The chemical problem at this site is how to grip a surface of mixed character. The target, the RNA-binding domain of a DbpA/CsdA-type DEAD box helicase protein from an unclassified Mesorhizobium, presents hydrophobic side chains interspersed with polar and charged ones, next to a loop with exposed backbone. A binder has to cover the greasy parts without stranding polar groups that were content in water. All structures and binding effects below are computed, and none has been measured.

Target sequence: MERFGQRVRTRDVVPVPSGSPVRLSLGFLHGANTPEAARILVKRQLPLRTAHAILTEMVDHGKAFVTVPCVDDLLALKNELSSAGVIAKVHAPRPISVREVRDRT

Starting design, an 83-residue minibinder: SSIKEVKDALASAIPGDFNSLVNIVLRVREEGEIDEEDEEELEEIEERLERYREIMEENKDEFAELMDILEDVMRLLKKLMGR

The predicted pose of the binder on its target:
Amino acid sequence: MERFGQRVRTRDVVPVPSGSPVRLSLGFLHGANTPEAARILVKRQLPLRTAHAILTEMVDHGKAFVTVPCVDDLLALKNELSSAGVIAKVHAPRPISVREVRDRT
Amino acid sequence: SSIKEVKDALASAIPGDFNSLVNIVLRVREEGEIDEEDEEELEEIEERLERYREIMEENKDEFAELMDILEDVMRLLKKLMGR
Repeated sequence: MERFGQRVRTRDVVPVPSGSPVRLSLGFLHGANTPEAARILVKRQLPLRTAHAILTEMVDHGKAFVTVPCVDDLLALKNELSSAGVIAKVHAPRPISVREVRDRT
Repeated sequence: SSIKEVKDALASAIPGDFNSLVNIVLRVREEGEIDEEDEEELEEIEERLERYREIMEENKDEFAELMDILEDVMRLLKKLMGR
């Protein structure tokens, strides 16, 4: 590395993943590429084992719900999933009931 | 290193078999029944998954995550076969 000569040393920087959690409902279209769908979700910091479990639930129940941790471009995520045969819709948070507030200490 | 090569191969093969099962499910949903070609494919996938399980059980610690995935795929397969 050459500092005086404009050379820059690469150091071990671990950036914090960007984006916000987004709750989605996921379903399959007419055909699927499930390895690609898993990679797309893992790219947004969903653990691989969770991605597989969600895809399994989509098969078992026709639909699954997941919070994807790091979504910085929702349209891009939806388009990538669609190309892998997965339709994604934003799932609005359900209202918090008085009972649930009391149970959360 | 031969364990690493086996692990890399299974890390591709097991998700591939899962993908095949998913697409059979989607086809059956559309058509209302499973055909003979799909039944033959299910039997072939079952045979492969059983071989993968045997391989991984010889080194369980190395294959823990793949084993979990395989068991989920096997459960789906058995459901499709009506067992």

The binder meets the target with helices 1 and 3. Each variant is built on the template, meaning the best design so far, and compared with it. Mutations always refer to the binder.

## Variant 1: p.Phe18Leu/p.Ile69Lys

In terms of predicted binding, p.Phe18Leu/p.Ile69Lys is a large step backward from the template. Originally, Phe18 in helix 1 rests against target Thr34, His52 and Leu55, and Ile69 in helix 3 also touches His52. The variant yields no reliable binding geometry. Leucine offers less surface than the ring and lysine brings a charge, so either could spoil the fit around that histidine.

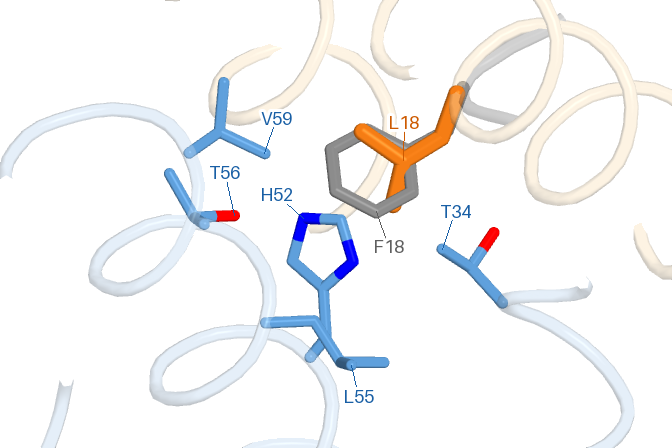
Close-up of p.Phe18Leu laid onto the earlier pose, with the old side chain gray, the new one orange, and target Thr34, His52, Leu55, Thr56 and Val59 blue. Only one of the repeated predictions is pictured each time, with dashes for its possible hydrogen bonds; some don't hold up in repeat predictions, and the text doesn't count them.

## Variant 2: p.Glu65Asn/p.Arg75Tyr

Bearing p.Glu65Asn/p.Arg75Tyr, the binder is predicted to bind far less strongly. Both positions are in helix 3, where Glu65 only grazes target Arg49 and Arg75 has no consistent partner. The variant cannot be placed on the target with confidence, and such sparse original contacts do not explain why.

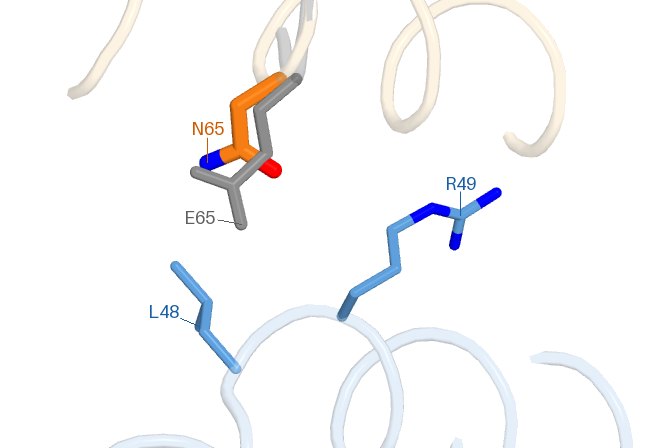
Close-up of p.Glu65Asn laid onto the earlier pose, with target Leu48 and Arg49.

## Variant 3: p.Phe18Trp

Here p.Phe18Trp sharply lowers predicted binding, and the modelled complex becomes unreliable. Since this is the only mutation, the loss belongs to position 18. Tryptophan is aromatic too, but its fused rings may be a poor match for the space that phenylalanine occupies among target Thr34, His52 and Leu55.

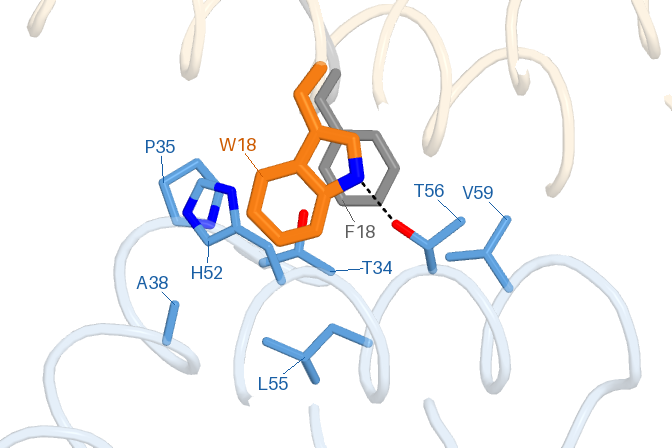
Close-up of p.Phe18Trp with target Thr34, Pro35, Ala38, His52, Leu55, Thr56 and Val59.

## Variant 4: p.Asn23Leu/p.Asp72Asn

The p.Asn23Leu/p.Asp72Asn variant's computed affinity decreases. In helix 1, Asn23 hydrogen-bonds to the backbone of target Ala32, whereas leucine can only lean on Gly31 and Ala32. In helix 3, Asp72 forms a salt bridge with target Arg49, whereas the neutral asparagine just brushes His52 and Thr56.

New contacts from binder Pro15 to target Pro35 and binder Phe18 to target Thr56 apparently do not compensate. Two polar interactions disappear together, so their separate costs are unknown.

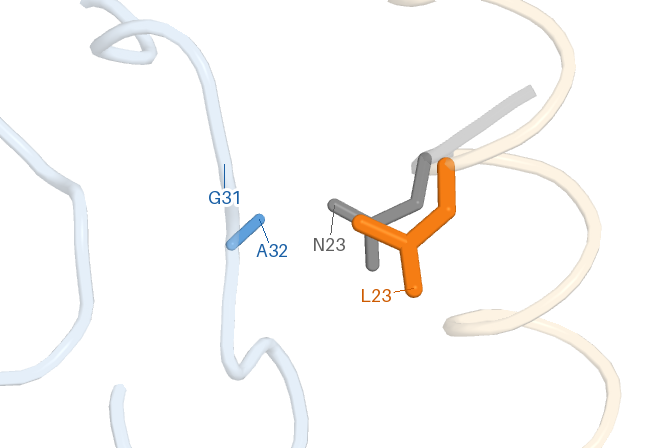
Close-up of p.Asn23Leu with target Gly31 and Ala32.

## Variant 5: p.Phe18Met/p.Asn19Val

With p.Phe18Met/p.Asn19Val, the binder is expected to hold the target far less firmly. No trustworthy pose emerges. In the template, Asn19 lies against target Asn33 and Pro35 and hydrogen-bonds to both the backbone and side chain of Thr34. Valine's side chain cannot make those bonds, and methionine replaces the rigid neighboring ring with a flexible chain. Either change could be responsible.

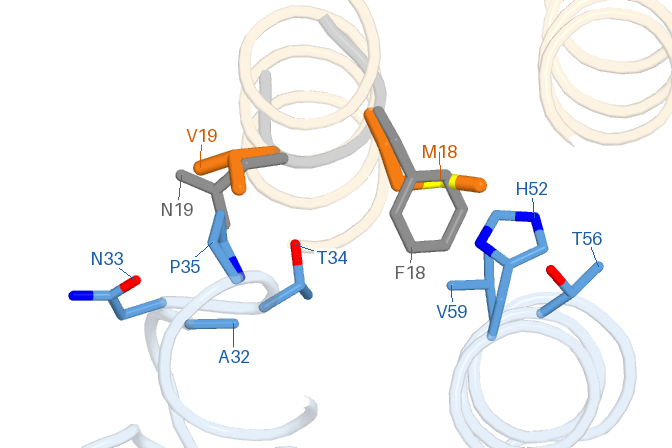
Close-up of p.Phe18Met/p.Asn19Val laid onto the earlier pose, with target Ala32, Asn33, Thr34, Pro35, His52, Thr56 and Val59.

## Variant 6: p.Pro15Ile/p.Asp68Asn

For modelled binding, p.Pro15Ile/p.Asp68Asn is a step backward. Pro15, in helix 1, only skims target Thr34 and Pro35, and isoleucine makes firmer contact with Pro35. In helix 3, however, Asp68 sits against target Arg49, and asparagine hardly reaches it. Removing a negative charge beside the arginine may cost more than isoleucine adds, though the pair cannot be separated.

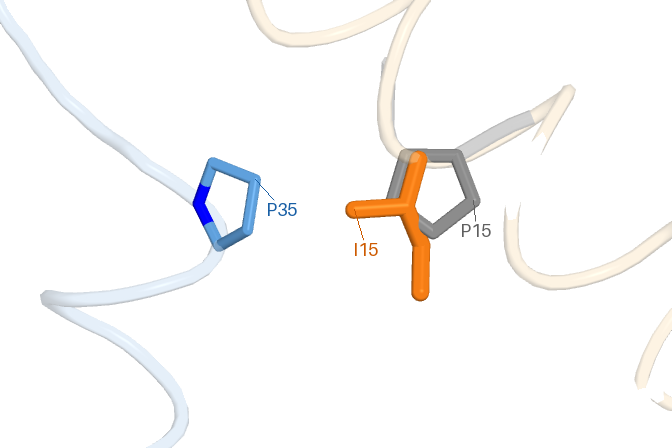
Close-up of p.Pro15Ile with target Pro35.

## Variant 7: p.Pro15Phe/p.Gly16Asn

Carrying p.Pro15Phe/p.Gly16Asn, the binder is predicted to bind more strongly. Where proline made glancing contact, Phe15 reaches across target Pro35, Ala38, Leu48 and His52, a largely nonpolar patch well suited to a broad ring. Gly16 had no regular partner, and Asn16 only brushes Pro35.

Helix 3 gains as well: Glu65 hydrogen-bonds to the backbone of target Arg49, Ile69 meets Leu48, and Val73 meets His52. The contacts suggest phenylalanine as the main contributor, but neither mutation is tested alone. Both go into the new template.

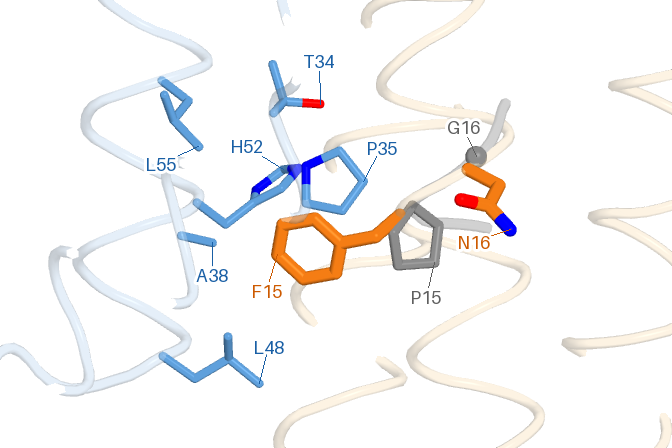
Close-up of p.Pro15Phe/p.Gly16Asn with target Thr34, Pro35, Ala38, Leu48, His52 and Leu55.

## Variant 8: p.Phe18Trp

On the updated template, p.Phe18Trp greatly lowers computed binding. Tryptophan touches the same target residues as phenylalanine, Thr34, His52 and Leu55, but binder Leu26 loses target Gly31 and binder Val73 loses His52. The larger ring may be nudging both helices out of place, so retaining local contacts does not guarantee a good overall fit.

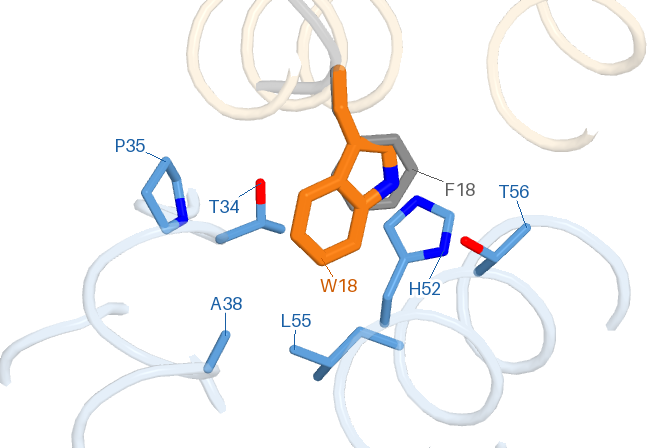
Close-up of p.Phe18Trp with target Thr34, Pro35, Ala38, His52, Leu55 and Thr56.

## Variant 9: p.Ala11Gln/p.Phe18Trp

The p.Ala11Gln/p.Phe18Trp variant's predicted affinity drops. Ala11 in helix 1 makes no lasting contact, and glutamine just reaches target Leu48. Trp18 keeps the ring's usual neighbors and adds a hydrogen bond to target Thr56. Binder Arg29 gains a bond to the backbone of target Asp60, while binder Leu76 parts from Val59.

The loss is milder than with tryptophan alone, so Gln11 may soften the penalty, although its faint contact hardly explains how. The template keeps Ala11 and Phe18.

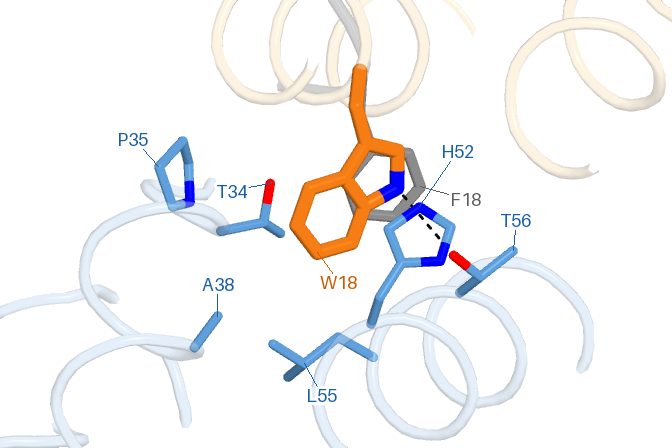
Close-up of p.Phe18Trp with target Thr34, Pro35, Ala38, His52, Leu55 and Thr56.

## Variant 10: p.Glu65Met

With p.Glu65Met, the binder is modelled as holding the target more firmly. Glu65 lay against target Arg49 and hydrogen-bonded to its backbone. Methionine gives up that bond but lies along both Leu48 and Arg49.

An acid looks like the natural partner for arginine, but arginine also has a hydrocarbon stem, and here a leucine sits next door. A long, flexible, nonpolar side chain probably covers that surface better and is cheaper to take out of water. Met65 joins the template.

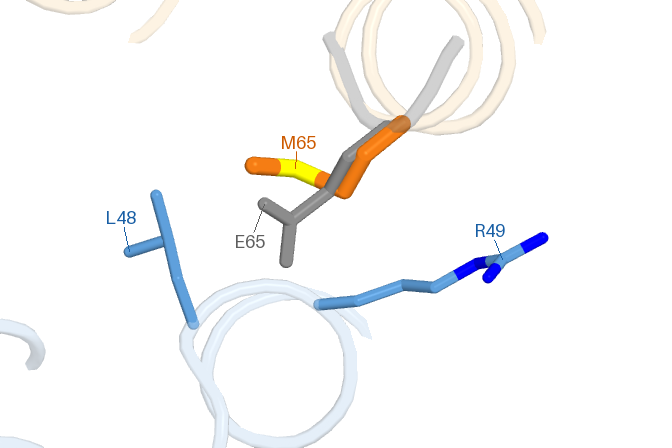
Close-up of p.Glu65Met with target Leu48 and Arg49.

## Variant 11: p.Arg75Lys

In terms of predicted binding, p.Arg75Lys is neither a gain nor a loss. Neither side chain engages the target consistently, and the positive charge is conserved, so little change is reasonable. The template retains arginine.

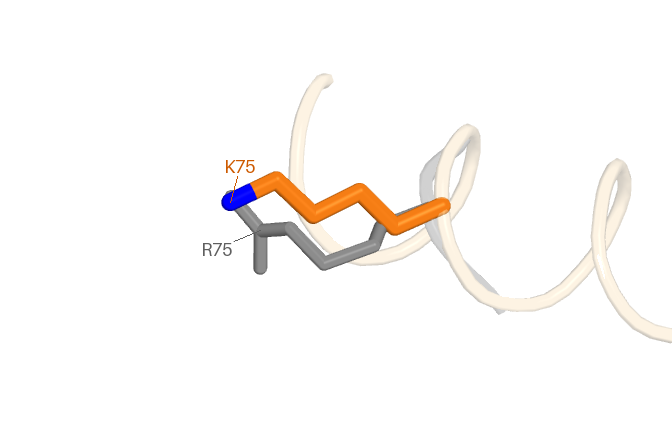
Close-up of p.Arg75Lys, with no target residue near enough to be drawn.

## Variant 12: p.Leu26Asn

Bearing p.Leu26Asn, the binder is expected to bind much less strongly. Leu26 in helix 1 covers target Phe28 and Gly31, where a strand runs into the loop. With asparagine there is no dependable pose. An amide of similar size is presumably a poor replacement for hydrocarbon against an aromatic ring, and this single mutation marks the position as important.

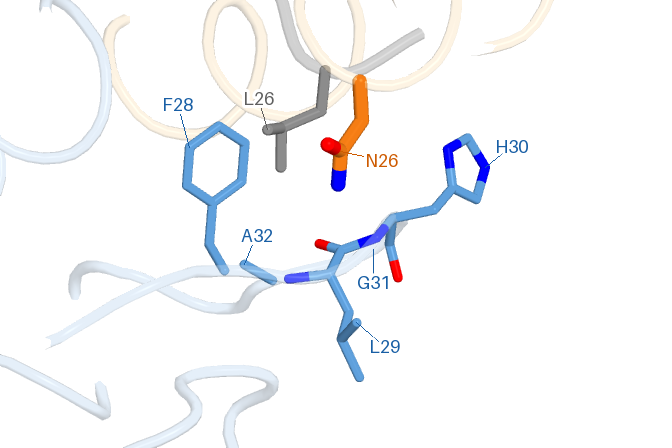
Close-up of p.Leu26Asn with target Phe28, Leu29, His30, Gly31 and Ala32.

## Variant 13: p.Val22Tyr/p.Asn23Tyr

Here p.Val22Tyr/p.Asn23Tyr lowers predicted binding steeply. Val22 in helix 1 nestles among target Phe28, Thr34 and Val59, while Asn23 touches Ala32 and bonds to its backbone. The variant's placement is too uncertain to assign contacts. Tyrosine could be too bulky at 22, could miss the backbone bond at 23, or both.

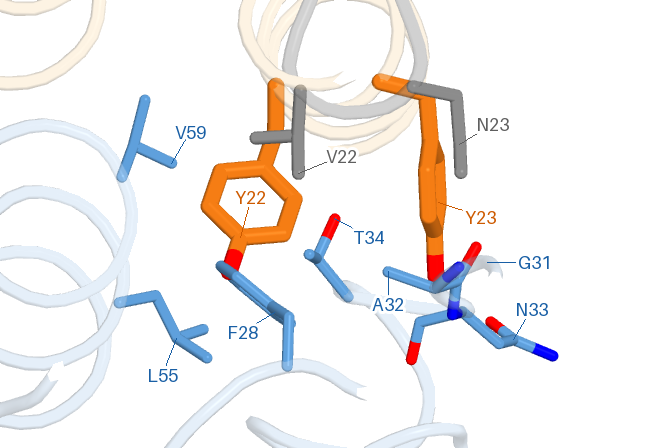
Close-up of p.Val22Tyr/p.Asn23Tyr laid onto the earlier pose, with target Phe28, Gly31, Ala32, Asn33, Thr34, Leu55 and Val59.

## Variant 14: p.Asn19Glu/p.Val25Asn

The p.Asn19Glu/p.Val25Asn variant's computed affinity falls a long way. The binder adopts a different pose, in which Glu19 touches only target Pro35 and the hydrogen bonds to Thr34 are gone. Asparagine can both donate and accept such bonds, whereas the longer, charged glutamate only accepts.

Further along helix 1, Val25 had rested on target Val59, but Asn25 merely grazes His52. Losing either the polar anchor or the hydrophobic contact could account for the shift.

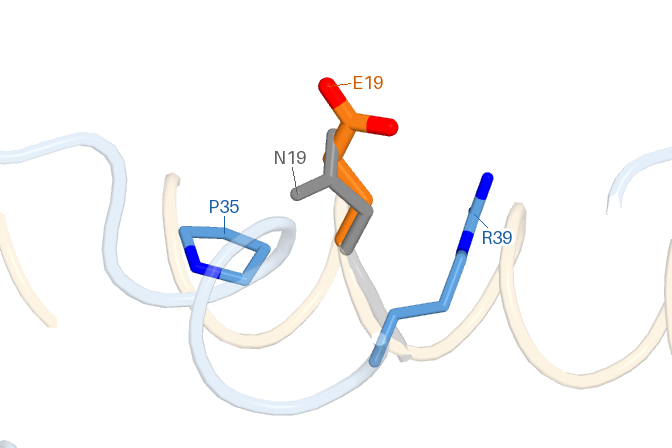
Close-up of p.Asn19Glu with target Pro35 and Arg39, the old binder laid onto the new pose.

## Variant 15: p.Leu76Ile

With p.Leu76Ile, the binder is predicted to hold the target about as firmly. Both isomers contact target Val59 from helix 3. Binder Phe18 gains Val59, and Arg75 takes over from Lys79 in the salt bridge to target Asp60. Meanwhile, binder Ile69 loses target Leu48 and binder Val73 loses His52. These exchanges seem to cancel, and leucine stays in the template.

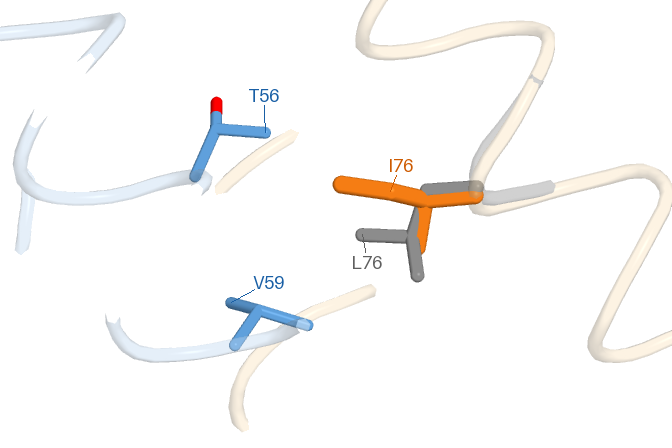
Close-up of p.Leu76Ile with target Thr56 and Val59, the old binder laid onto the new pose.

## Variant 16: p.Phe18Tyr/p.Asp68Tyr

For predicted binding, p.Phe18Tyr/p.Asp68Tyr is a major step backward. Tyr18 keeps the contacts with target Thr34, His52 and Leu55 and adds hydrogen bonds to the backbone and side chain of Thr56. Tyr68 still lies against target Arg49, without aspartate's charge.

Binder Asp72 gains a hydrogen bond to target His52, but binder Phe15 loses Ala38 and binder Val73 loses His52. Disturbed packing or the missing charge may outweigh the extra bonds, and neither tyrosine can be blamed alone.

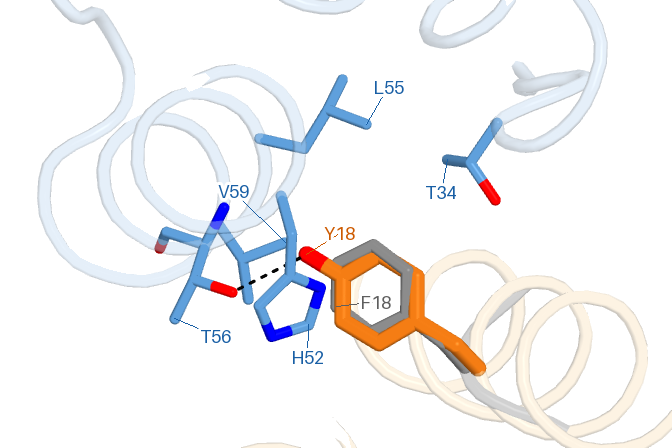
Close-up of p.Phe18Tyr with target Thr34, His52, Leu55, Thr56 and Val59.

## What this target wants from a binder

The best design is variant 10, which carries p.Pro15Phe/p.Gly16Asn/p.Glu65Met. It is predicted to bind far better than the starting design, with a confidently modelled interface.

Final sequence: SSIKEVKDALASAIFNDFNSLVNIVLRVREEGEIDEEDEEELEEIEERLERYREIMEENKDEFAMLMDILEDVMRLLKKLMGR

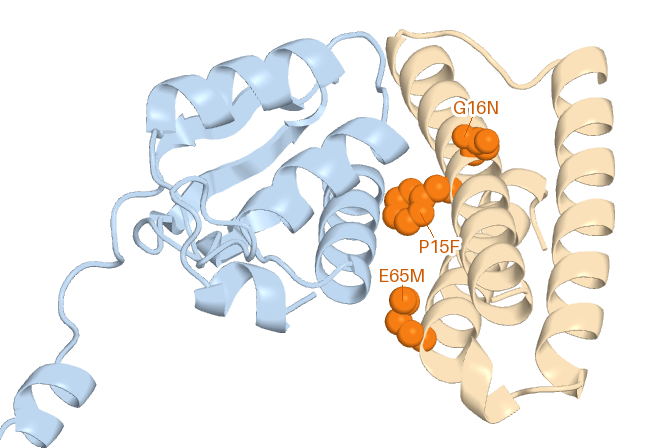
The whole final complex, with the target pale blue, the binder pale orange and the side chains that differ from the start as orange spheres.

On binder helix 1, the predictions favor two phenylalanines. Phe15, introduced together with Asn16, spans target Thr34, Pro35, Ala38, Leu48 and His52, and Phe18 fits against Thr34, His52 and Leu55. Aliphatic side chains at 22, 25 and 26 cover the stretch containing target Phe28 and Val59, with the clearest evidence for Leu26. Facing the loop and the adjoining helix, short amides are favored: Asn19 bonds to target Thr34, and Asn23 to the backbone of Ala32.

On helix 3, they favor methionine at 65 over target Leu48 and Arg49, with Ile69 and Val73 against His52 and either leucine or isoleucine at 76 against Val59. Binder Asp68 sits beside target Arg49 and binder Lys79 pairs with Asp60, while position 75 accepts arginine or lysine.

The clearest things to avoid in these predictions are tryptophan at 18 and asparagine in place of Leu26. Every other replacement of Phe18, Asn19, Val22, Asn23, Val25, Asp68, Ile69 or Asp72 also fares worse, though only in paired mutations. Overall, the models favor extending nonpolar coverage around target Leu48 while preserving the central fit, and extra hydrogen bonds do not make up for disturbing it.